The target was an ArsR/SmtB family transcription factor from Actinomycetes.

Target sequence: MSDSNRLHLLLLLAEGSRSVRELTELSGMSQTLVSHHLTPLREQGLVTVTPRGRSNVYALCCEALAGPVRLLATLAALTPEGADACCADRSA

Starting minibinder: SSKRIARLLRRIAARANNILRIIAEGKAERYEEAERDYEDIIEIADEALELLKEAKSKKARRIKRILRQAKKTRKTFIALLRRLKRIAEAQ

The two are predicted to dock like this:
């Protein structure tokens, strides 16, 4: 359960660096829950944090990770059912 | 056949999901499993590409492009998984 939330944040960060506020808006999670899951990702060395004014901006540890993470997400959607679901979610 | 291709794609998707879970979990001992999952994806992709070689639909062309990309990036991807394992071990 909590791993799926953490994975969601990882996938969002594969699209670009984000503040906690941006992650809450994009994920639909509360700010507390986002911060909760960013902590182990940062402690594992998978994400980095950089201060920007009064906000913290999170990014994947290495630029080289973003492409591979997006490729995995694409492969995960290859099922016939996944392909239909992918096209149905046009509002995002 | 269409049924066989669908089964192969489901196997690829399952392995890709497992690799993503391993990365998000960050446990160093699981990265060897992730490497095996990616090698499995490549083997299954080879079989799927052979079955799709004469298919010309837009969907078939997209699937082939994605599978070829996975094969093309194999060495880089495995190297990245090994790097992520080392990062996890340092924690």
């Amino acid at each position: 359960m909590s791993d799926s939330n953490r994975l969601h944040l990882l996938l969002l960060l594969a699209e670009g660096s984000r503040s906690v506020r941006e992650l809450t808006e994009l994920s639909g999670m509360s700010q507390t829950l986002v911060s909760h899951h960013l902590t182990p990702l940062r402690e594992q060395g998978l994400v980095t944090v950089t201060p920007r004014g009064r906000s913290n901006v999170y990014a994947l540890c290495c630029e080289a990770l973003a492409g591979p993470v997006r490729l995995l997400a694409t492969l995960a959607a290859l099922t016939p059912e996944g392909a239909d679901a992918c096209c149905a979610d046009r509002s995002a | 056949s269409s049924k066989r291709i669908a089964r192969l794609l489901r196997r690829i998707a399952a392995r890709a999901n497992n690799i993503l879970r391993i990365i998000a979990e960050g446990k160093a001992e699981r990265y060897e499993e992730a490497e095996r999952d990616y090698e499995d994806i490549i083997e299954i992709a080879d079989e799927a590409l052979e079955l799709l070689k004469e298919a010309k639909s837009k969907k078939a062309r997209r699937i082939k492009r994605i599978l070829r990309q996975a094969k093309k990036t194999r060495k880089t991807f495995i190297a990245l998984l090994r790097r992520l394992k080392r990062i996890a071990e340092a924690q």

All structures and binding effects here were computed predictions, not experimental measurements.

## Variant 1: Leu84

With phenylalanine in place of the binder's Leu84, the predicted outcome was a large loss of affinity. The leucine, on helix 3, had rested against target Leu65. No reliable pose emerged for the variant, so poor accommodation of the bigger ring could only be inferred.

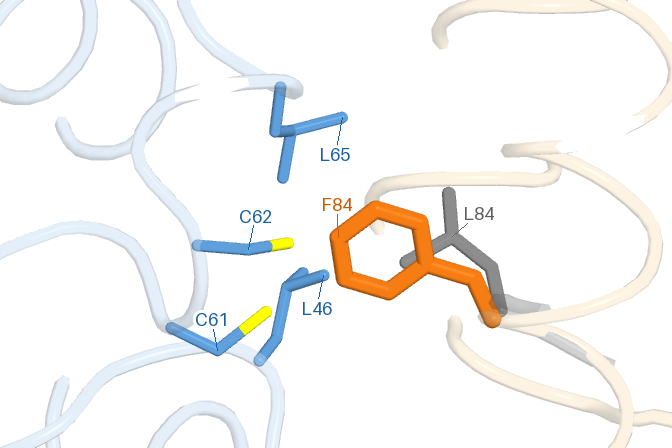
Phenylalanine (orange) in place of Leu84 (gray), overlaid on the earlier pose, with target Leu46, Cys61, Cys62 and Leu65 in blue. Each close-up shows one of several predicted models, with close polar atoms joined by dashes; the text follows the consensus of the predictions, so the two can differ.

## Variant 2: Leu20

Following substitution of methionine for Leu20, the modelled complex was less stable than the starting one. This helix 1 leucine had sat among target Leu7, Leu11 and Leu72. The variant could not be placed with confidence; perhaps a flexible, unbranched chain filled that hydrophobic patch less well.

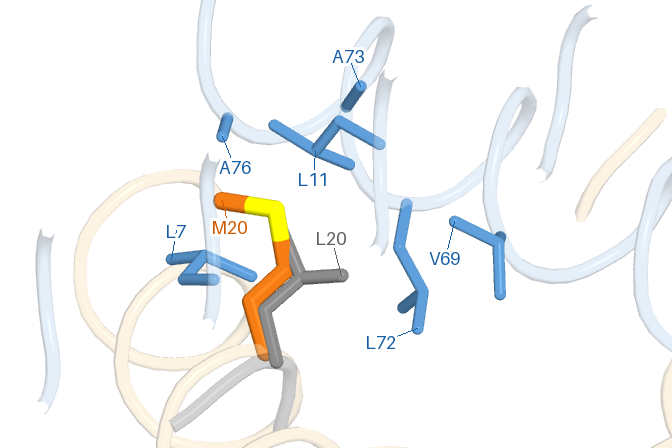
Methionine in place of Leu20, overlaid on the earlier pose, with target Leu7, Leu11 and Leu72.

## Variant 3: Ala24

With leucine in place of Ala24, binding was expected to be much stronger than the starting design's. Alanine, on helix 1, had reached only target Leu7, whereas leucine also lay against Arg6 and made a backbone hydrogen bond to Gln44. The larger side chain probably buried more surface. This became the best design so far.

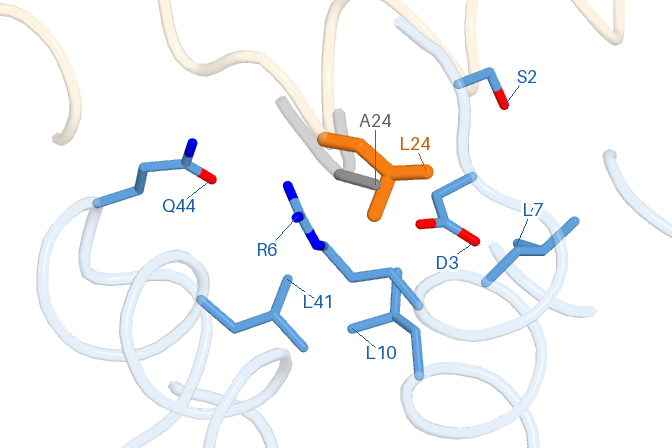
Leucine in place of Ala24, with target Arg6, Leu7, Leu10 and Gln44.

## Variant 4: Arg21 and Leu24

Taken together, lysines in place of Arg21 and Leu24 appeared to strongly disfavor predicted binding. Arg21 had no consistent partner, while Leu24 had engaged target Arg6, Leu7 and Gln44. A positive charge beside Arg6 was a plausible cause, though the variant gave no dependable structure to check.

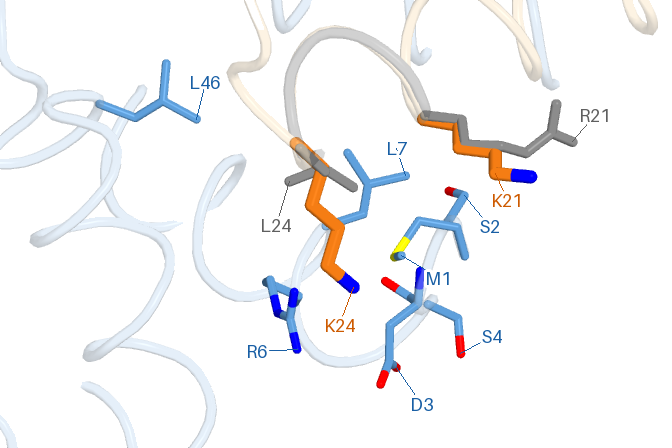
Lysines in place of Arg21 and Leu24, overlaid on the earlier pose, with target Asp3, Arg6 and Leu7.

## Variant 5: Asn17 and Arg21

For leucine in place of Asn17 and asparagine in place of Arg21, the prediction was a gain of affinity. Asn17, on helix 1, had only grazed target Ala76; leucine found nonpolar partners in Ala85 and Cys86. Position 21 still made no lasting contact. Elsewhere, binder Ala16 picked up target Leu72 and binder Leu24 picked up Leu10, while binder Leu9 let go of Leu78.

The new packing pointed to Leu17, but its effect was not isolated. Both substitutions were carried forward.

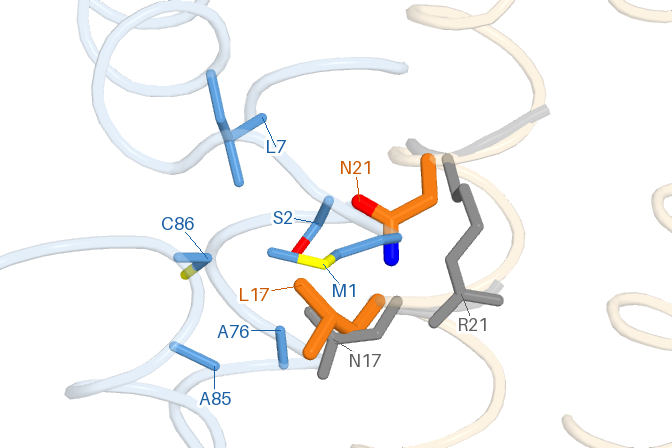
Leucine in place of Asn17 and asparagine in place of Arg21, with target Leu7, Ala76, Ala85 and Cys86.

## Variant 6: Gln91

With asparagine in place of Gln91, the computed complex was about as stable as before. The binder's last residue kept its contact with target Gln44 and added a hydrogen bond to that residue's backbone. Such a bond may be worth little at a mobile chain end, and glutamine stayed.

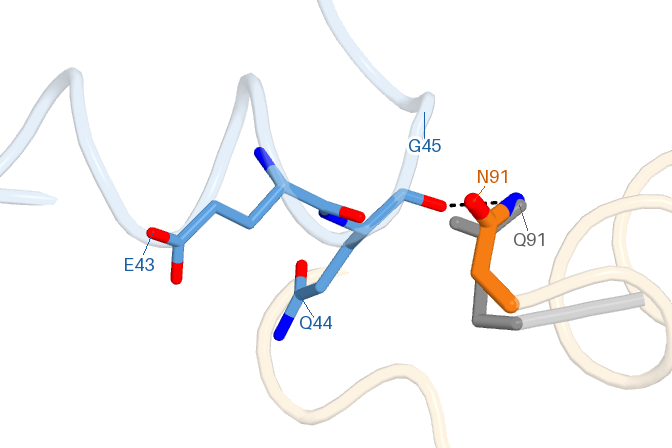
Asparagine in place of Gln91, with target Glu43, Gln44 and Gly45.

## Variant 7: Leu24 and Leu84

With methionine in place of Leu24 and isoleucine in place of Leu84, binding was expected to be far weaker than in the best design so far. Leu24 had covered target Arg6, Leu7 and Leu10, and Leu84 had met target Leu65. Both replacements were hydrophobic, suggesting that shape mattered, but the pose was uncertain and neither could be blamed alone.

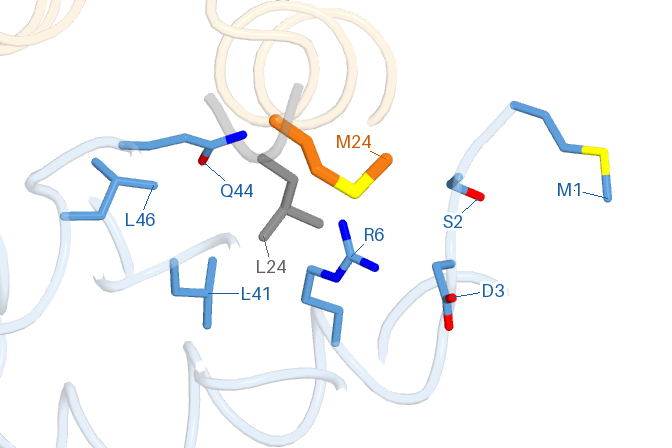
Methionine in place of Leu24, overlaid on the earlier pose, with target Arg6, Leu41 and Gln44.

## Variant 8: Leu24 and Arg83

As a pair, tyrosine in place of Leu24 and phenylalanine in place of Arg83 appeared highly unfavorable to modelled binding. Leu24 had fitted against target Arg6, Leu7 and Leu10, and Arg83, on helix 3, against target Cys62. Either ring might have been hard to accommodate, but no trustworthy pose was available to tell.

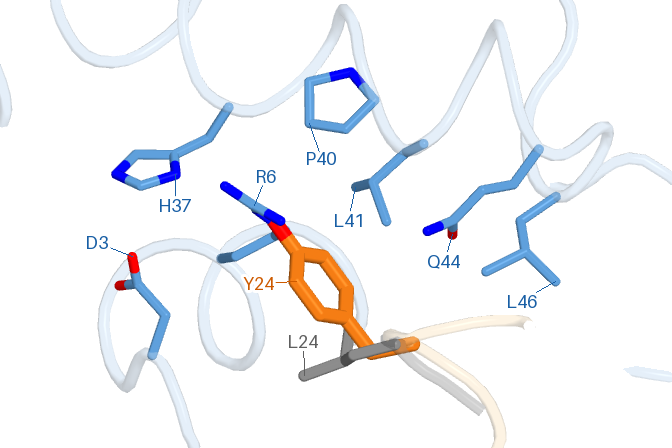
Tyrosine in place of Leu24, overlaid on the earlier pose, with target Arg6, His37, Leu41 and Gln44.

## Variant 9: Asn21 and Glu25

For lysine in place of Asn21 and serine in place of Glu25, the prediction was essentially unchanged affinity. Position 21 remained without a steady partner. Glu25 had made a backbone hydrogen bond to target Gln44, which serine merely brushed, so that bond seemed dispensable. Neither substitution was kept.

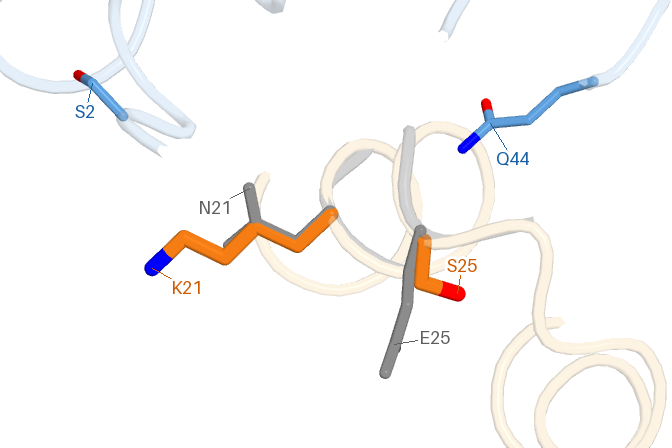
Lysine in place of Asn21 and serine in place of Glu25, with target Ser2 and Gln44.

## Variant 10: Thr73

Following substitution of valine for Thr73, the modelled complex was about equally stable. Both of these similarly shaped side chains only skimmed target Leu71 from helix 3, so exchanging a hydroxyl for a methyl presumably buried little. Threonine was retained.

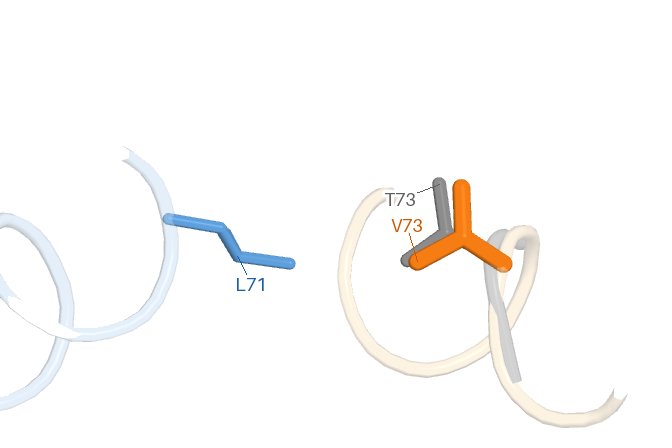
Valine in place of Thr73, with target Leu71.

## Variant 11: Leu24 and Ile87

With alanine in place of Leu24 and lysine in place of Ile87, binding was expected to be stronger than in the best design so far. Alanine kept target Arg6 and Leu7 but gave up Leu10 and the bond to Gln44. On helix 3, Ile87 had leaned on target Gly45, whereas lysine hydrogen-bonded to its backbone.

The wider interface shifted too. Binder Leu20 and Tyr38 gained target Leu11 and Leu72, respectively, and binder Gln91 bonded to the Glu43 backbone. Binder Ile23, Arg83 and Leu84 lost their packing on target Leu46, Cys62 and Leu65.

Since leucine had earlier clearly beaten alanine at position 24, either Lys87 compensated or the preference depended on the surrounding sequence. Both substitutions were carried forward.

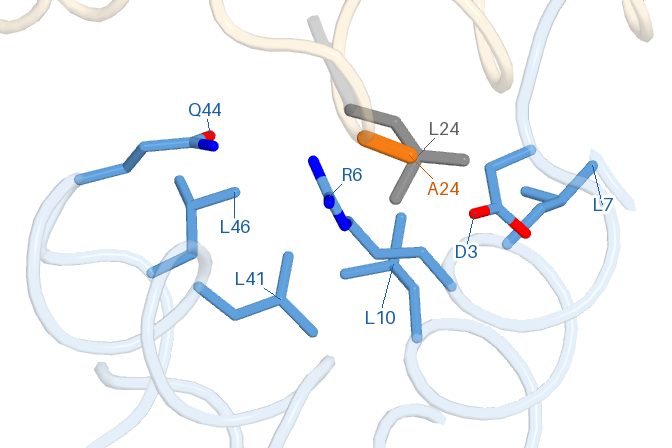
Alanine in place of Leu24, with target Arg6, Leu7, Leu10 and Gln44.

## Variant 12: Lys87

On its own, leucine in place of Lys87 appeared neutral for predicted binding. The hydrogen bond to target Gly45 gave way to a glancing contact with Gln44, while binder Ile23 gained target Leu10. Lysine stayed, although its bond alone seemed unlikely to explain the preceding gain.

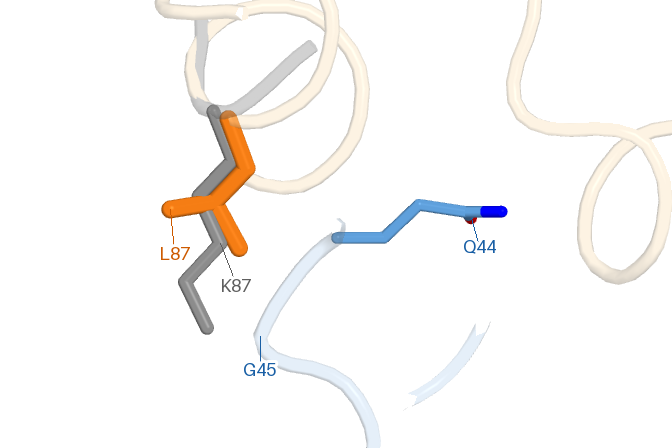
Leucine in place of Lys87, with target Gln44 and Gly45.

## Variant 13: Leu84

For phenylalanine in place of Leu84, now in the best design so far, the predicted outcome was a loss of affinity. The ring packed against target Leu46 and Leu65, which leucine had hardly reached, and binder Ile23 regained Leu46. These added contacts did not explain the loss, but its direction matched the first variant's.

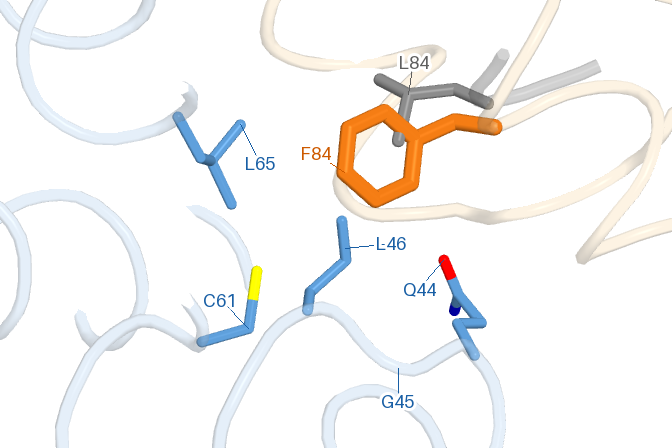
Phenylalanine in place of Leu84, with target Leu46, Cys61 and Leu65.

## Variant 14: Ala16 and Ala24

With threonine in place of Ala16 and glutamate in place of Ala24, the computed complex was much less stable. Ala16 had nestled against target Leu72, Leu75 and Ala76; threonine met Pro68 and Leu72 instead. Glutamate lost target Leu7 but formed a salt bridge with Arg6 and a backbone hydrogen bond to Gln44. Binder Ile23 gained target Leu46, while binder Arg10, Leu20 and Tyr38 lost Thr79, Leu11 and Leu72, respectively.

Branching at position 16 may have displaced helix 1, or burying glutamate may have cost more than its salt bridge repaid.

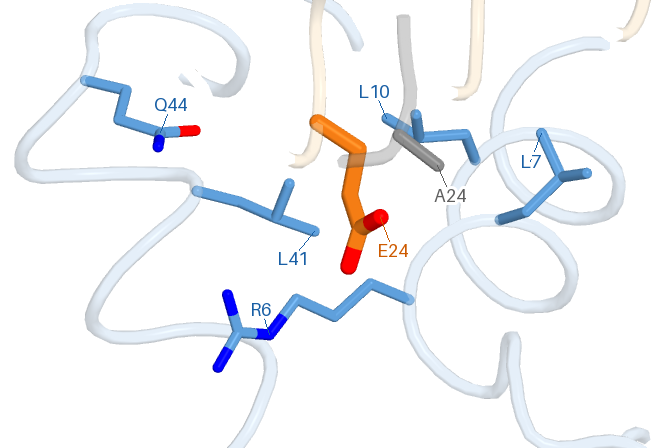
Glutamate in place of Ala24, with target Arg6, Leu7 and Gln44.

## Variant 15: Arg10 and Ile23

With alanine in place of Arg10 and leucine in place of Ile23, expected binding was on par with the best design so far. Contact between position 10 and target Thr79 faded, and position 23 remained loosely engaged. Binder Leu20 gained target Ala73, and binder Glu25 and Gly26 made backbone hydrogen bonds to Arg6 and Gln44. Binder Ala70, Leu80 and Gln91 lost target Leu75, Pro68 and Glu43, respectively. The changes apparently cancelled, and the pair was not adopted.

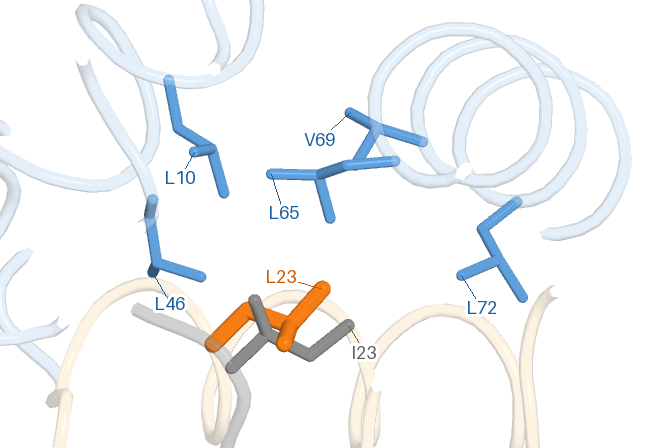
Leucine in place of Ile23, with target Leu10, Leu46, Leu65 and Val69.

## Variant 16: Ile41 and Ile66

Together, methionine in place of Ile41 and histidine in place of Ile66 appeared neutral for modelled binding. Methionine, on helix 2, firmed up a marginal contact with target Leu75. Histidine, on helix 3, kept target Thr74 but lost Leu75 and Leu78, and binder Ile12 and Ala70 also left Leu75. Methionine's reach may have offset the lost packing. Neither was kept.

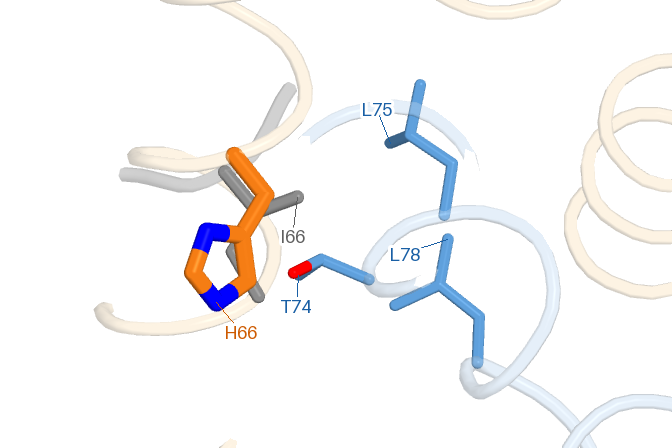
Histidine in place of Ile66, with target Thr74, Leu75 and Leu78.

## Variant 17: Asn21

For lysine in place of Asn21, the prediction was no appreciable change in affinity. Both residues scarcely reached target Leu7, as would suit a peripheral position, and asparagine stayed.

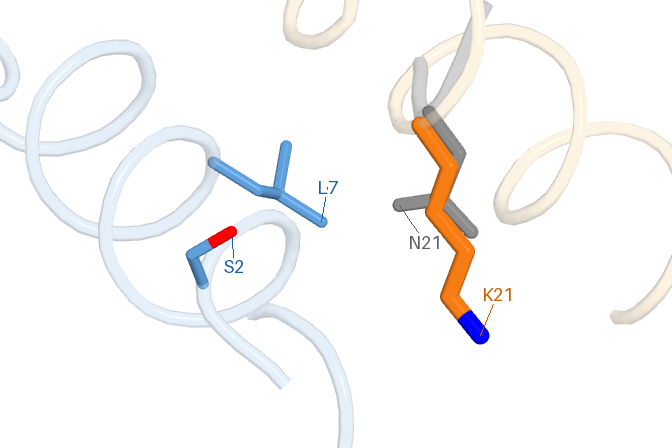
Lysine in place of Asn21, with target Ser2 and Leu7.

## What the predictions favored

The best design overall was variant 11, predicted to bind far better than the start, with a confidently modelled interface. It carried leucine in place of Asn17, asparagine in place of Arg21 and lysine in place of Ile87.

Final sequence: SSKRIARLLRRIAARALNILNIIAEGKAERYEEAERDYEDIIEIADEALELLKEAKSKKARRIKRILRQAKKTRKTFIALLRRLKRKAEAQ

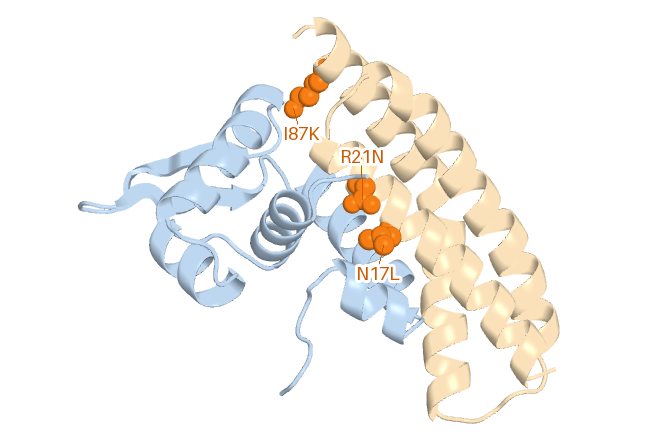
The final complex, with the target pale blue, the binder pale orange and side chains differing from the start as orange spheres.

The predictions favored a largely hydrophobic face on helices 1 and 3 against the target's leucine-rich helices. Binder Ala16, Ile19, Leu20, Tyr38 and Phe77 surrounded target Leu72, binder Ile12, Ile66 and Ala70 met Leu75, and binder Leu80 covered Leu65 and Pro68, though many of these positions were never varied.

On the binder, leucine was preferred to methionine at 20 and to phenylalanine at 84. Leucine at 17 and a small residue at 16 also looked favorable, on the evidence of paired substitutions only. Position 24 did well with alanine or leucine, depending on context; lysine, methionine, tyrosine and glutamate there looked best avoided, although each came with a second substitution. Position 87 accepted lysine or leucine, and 21, 73 and 91 tolerated the single substitutions tried. An added hydrogen bond, salt bridge or packing contact did not by itself guarantee better predicted binding.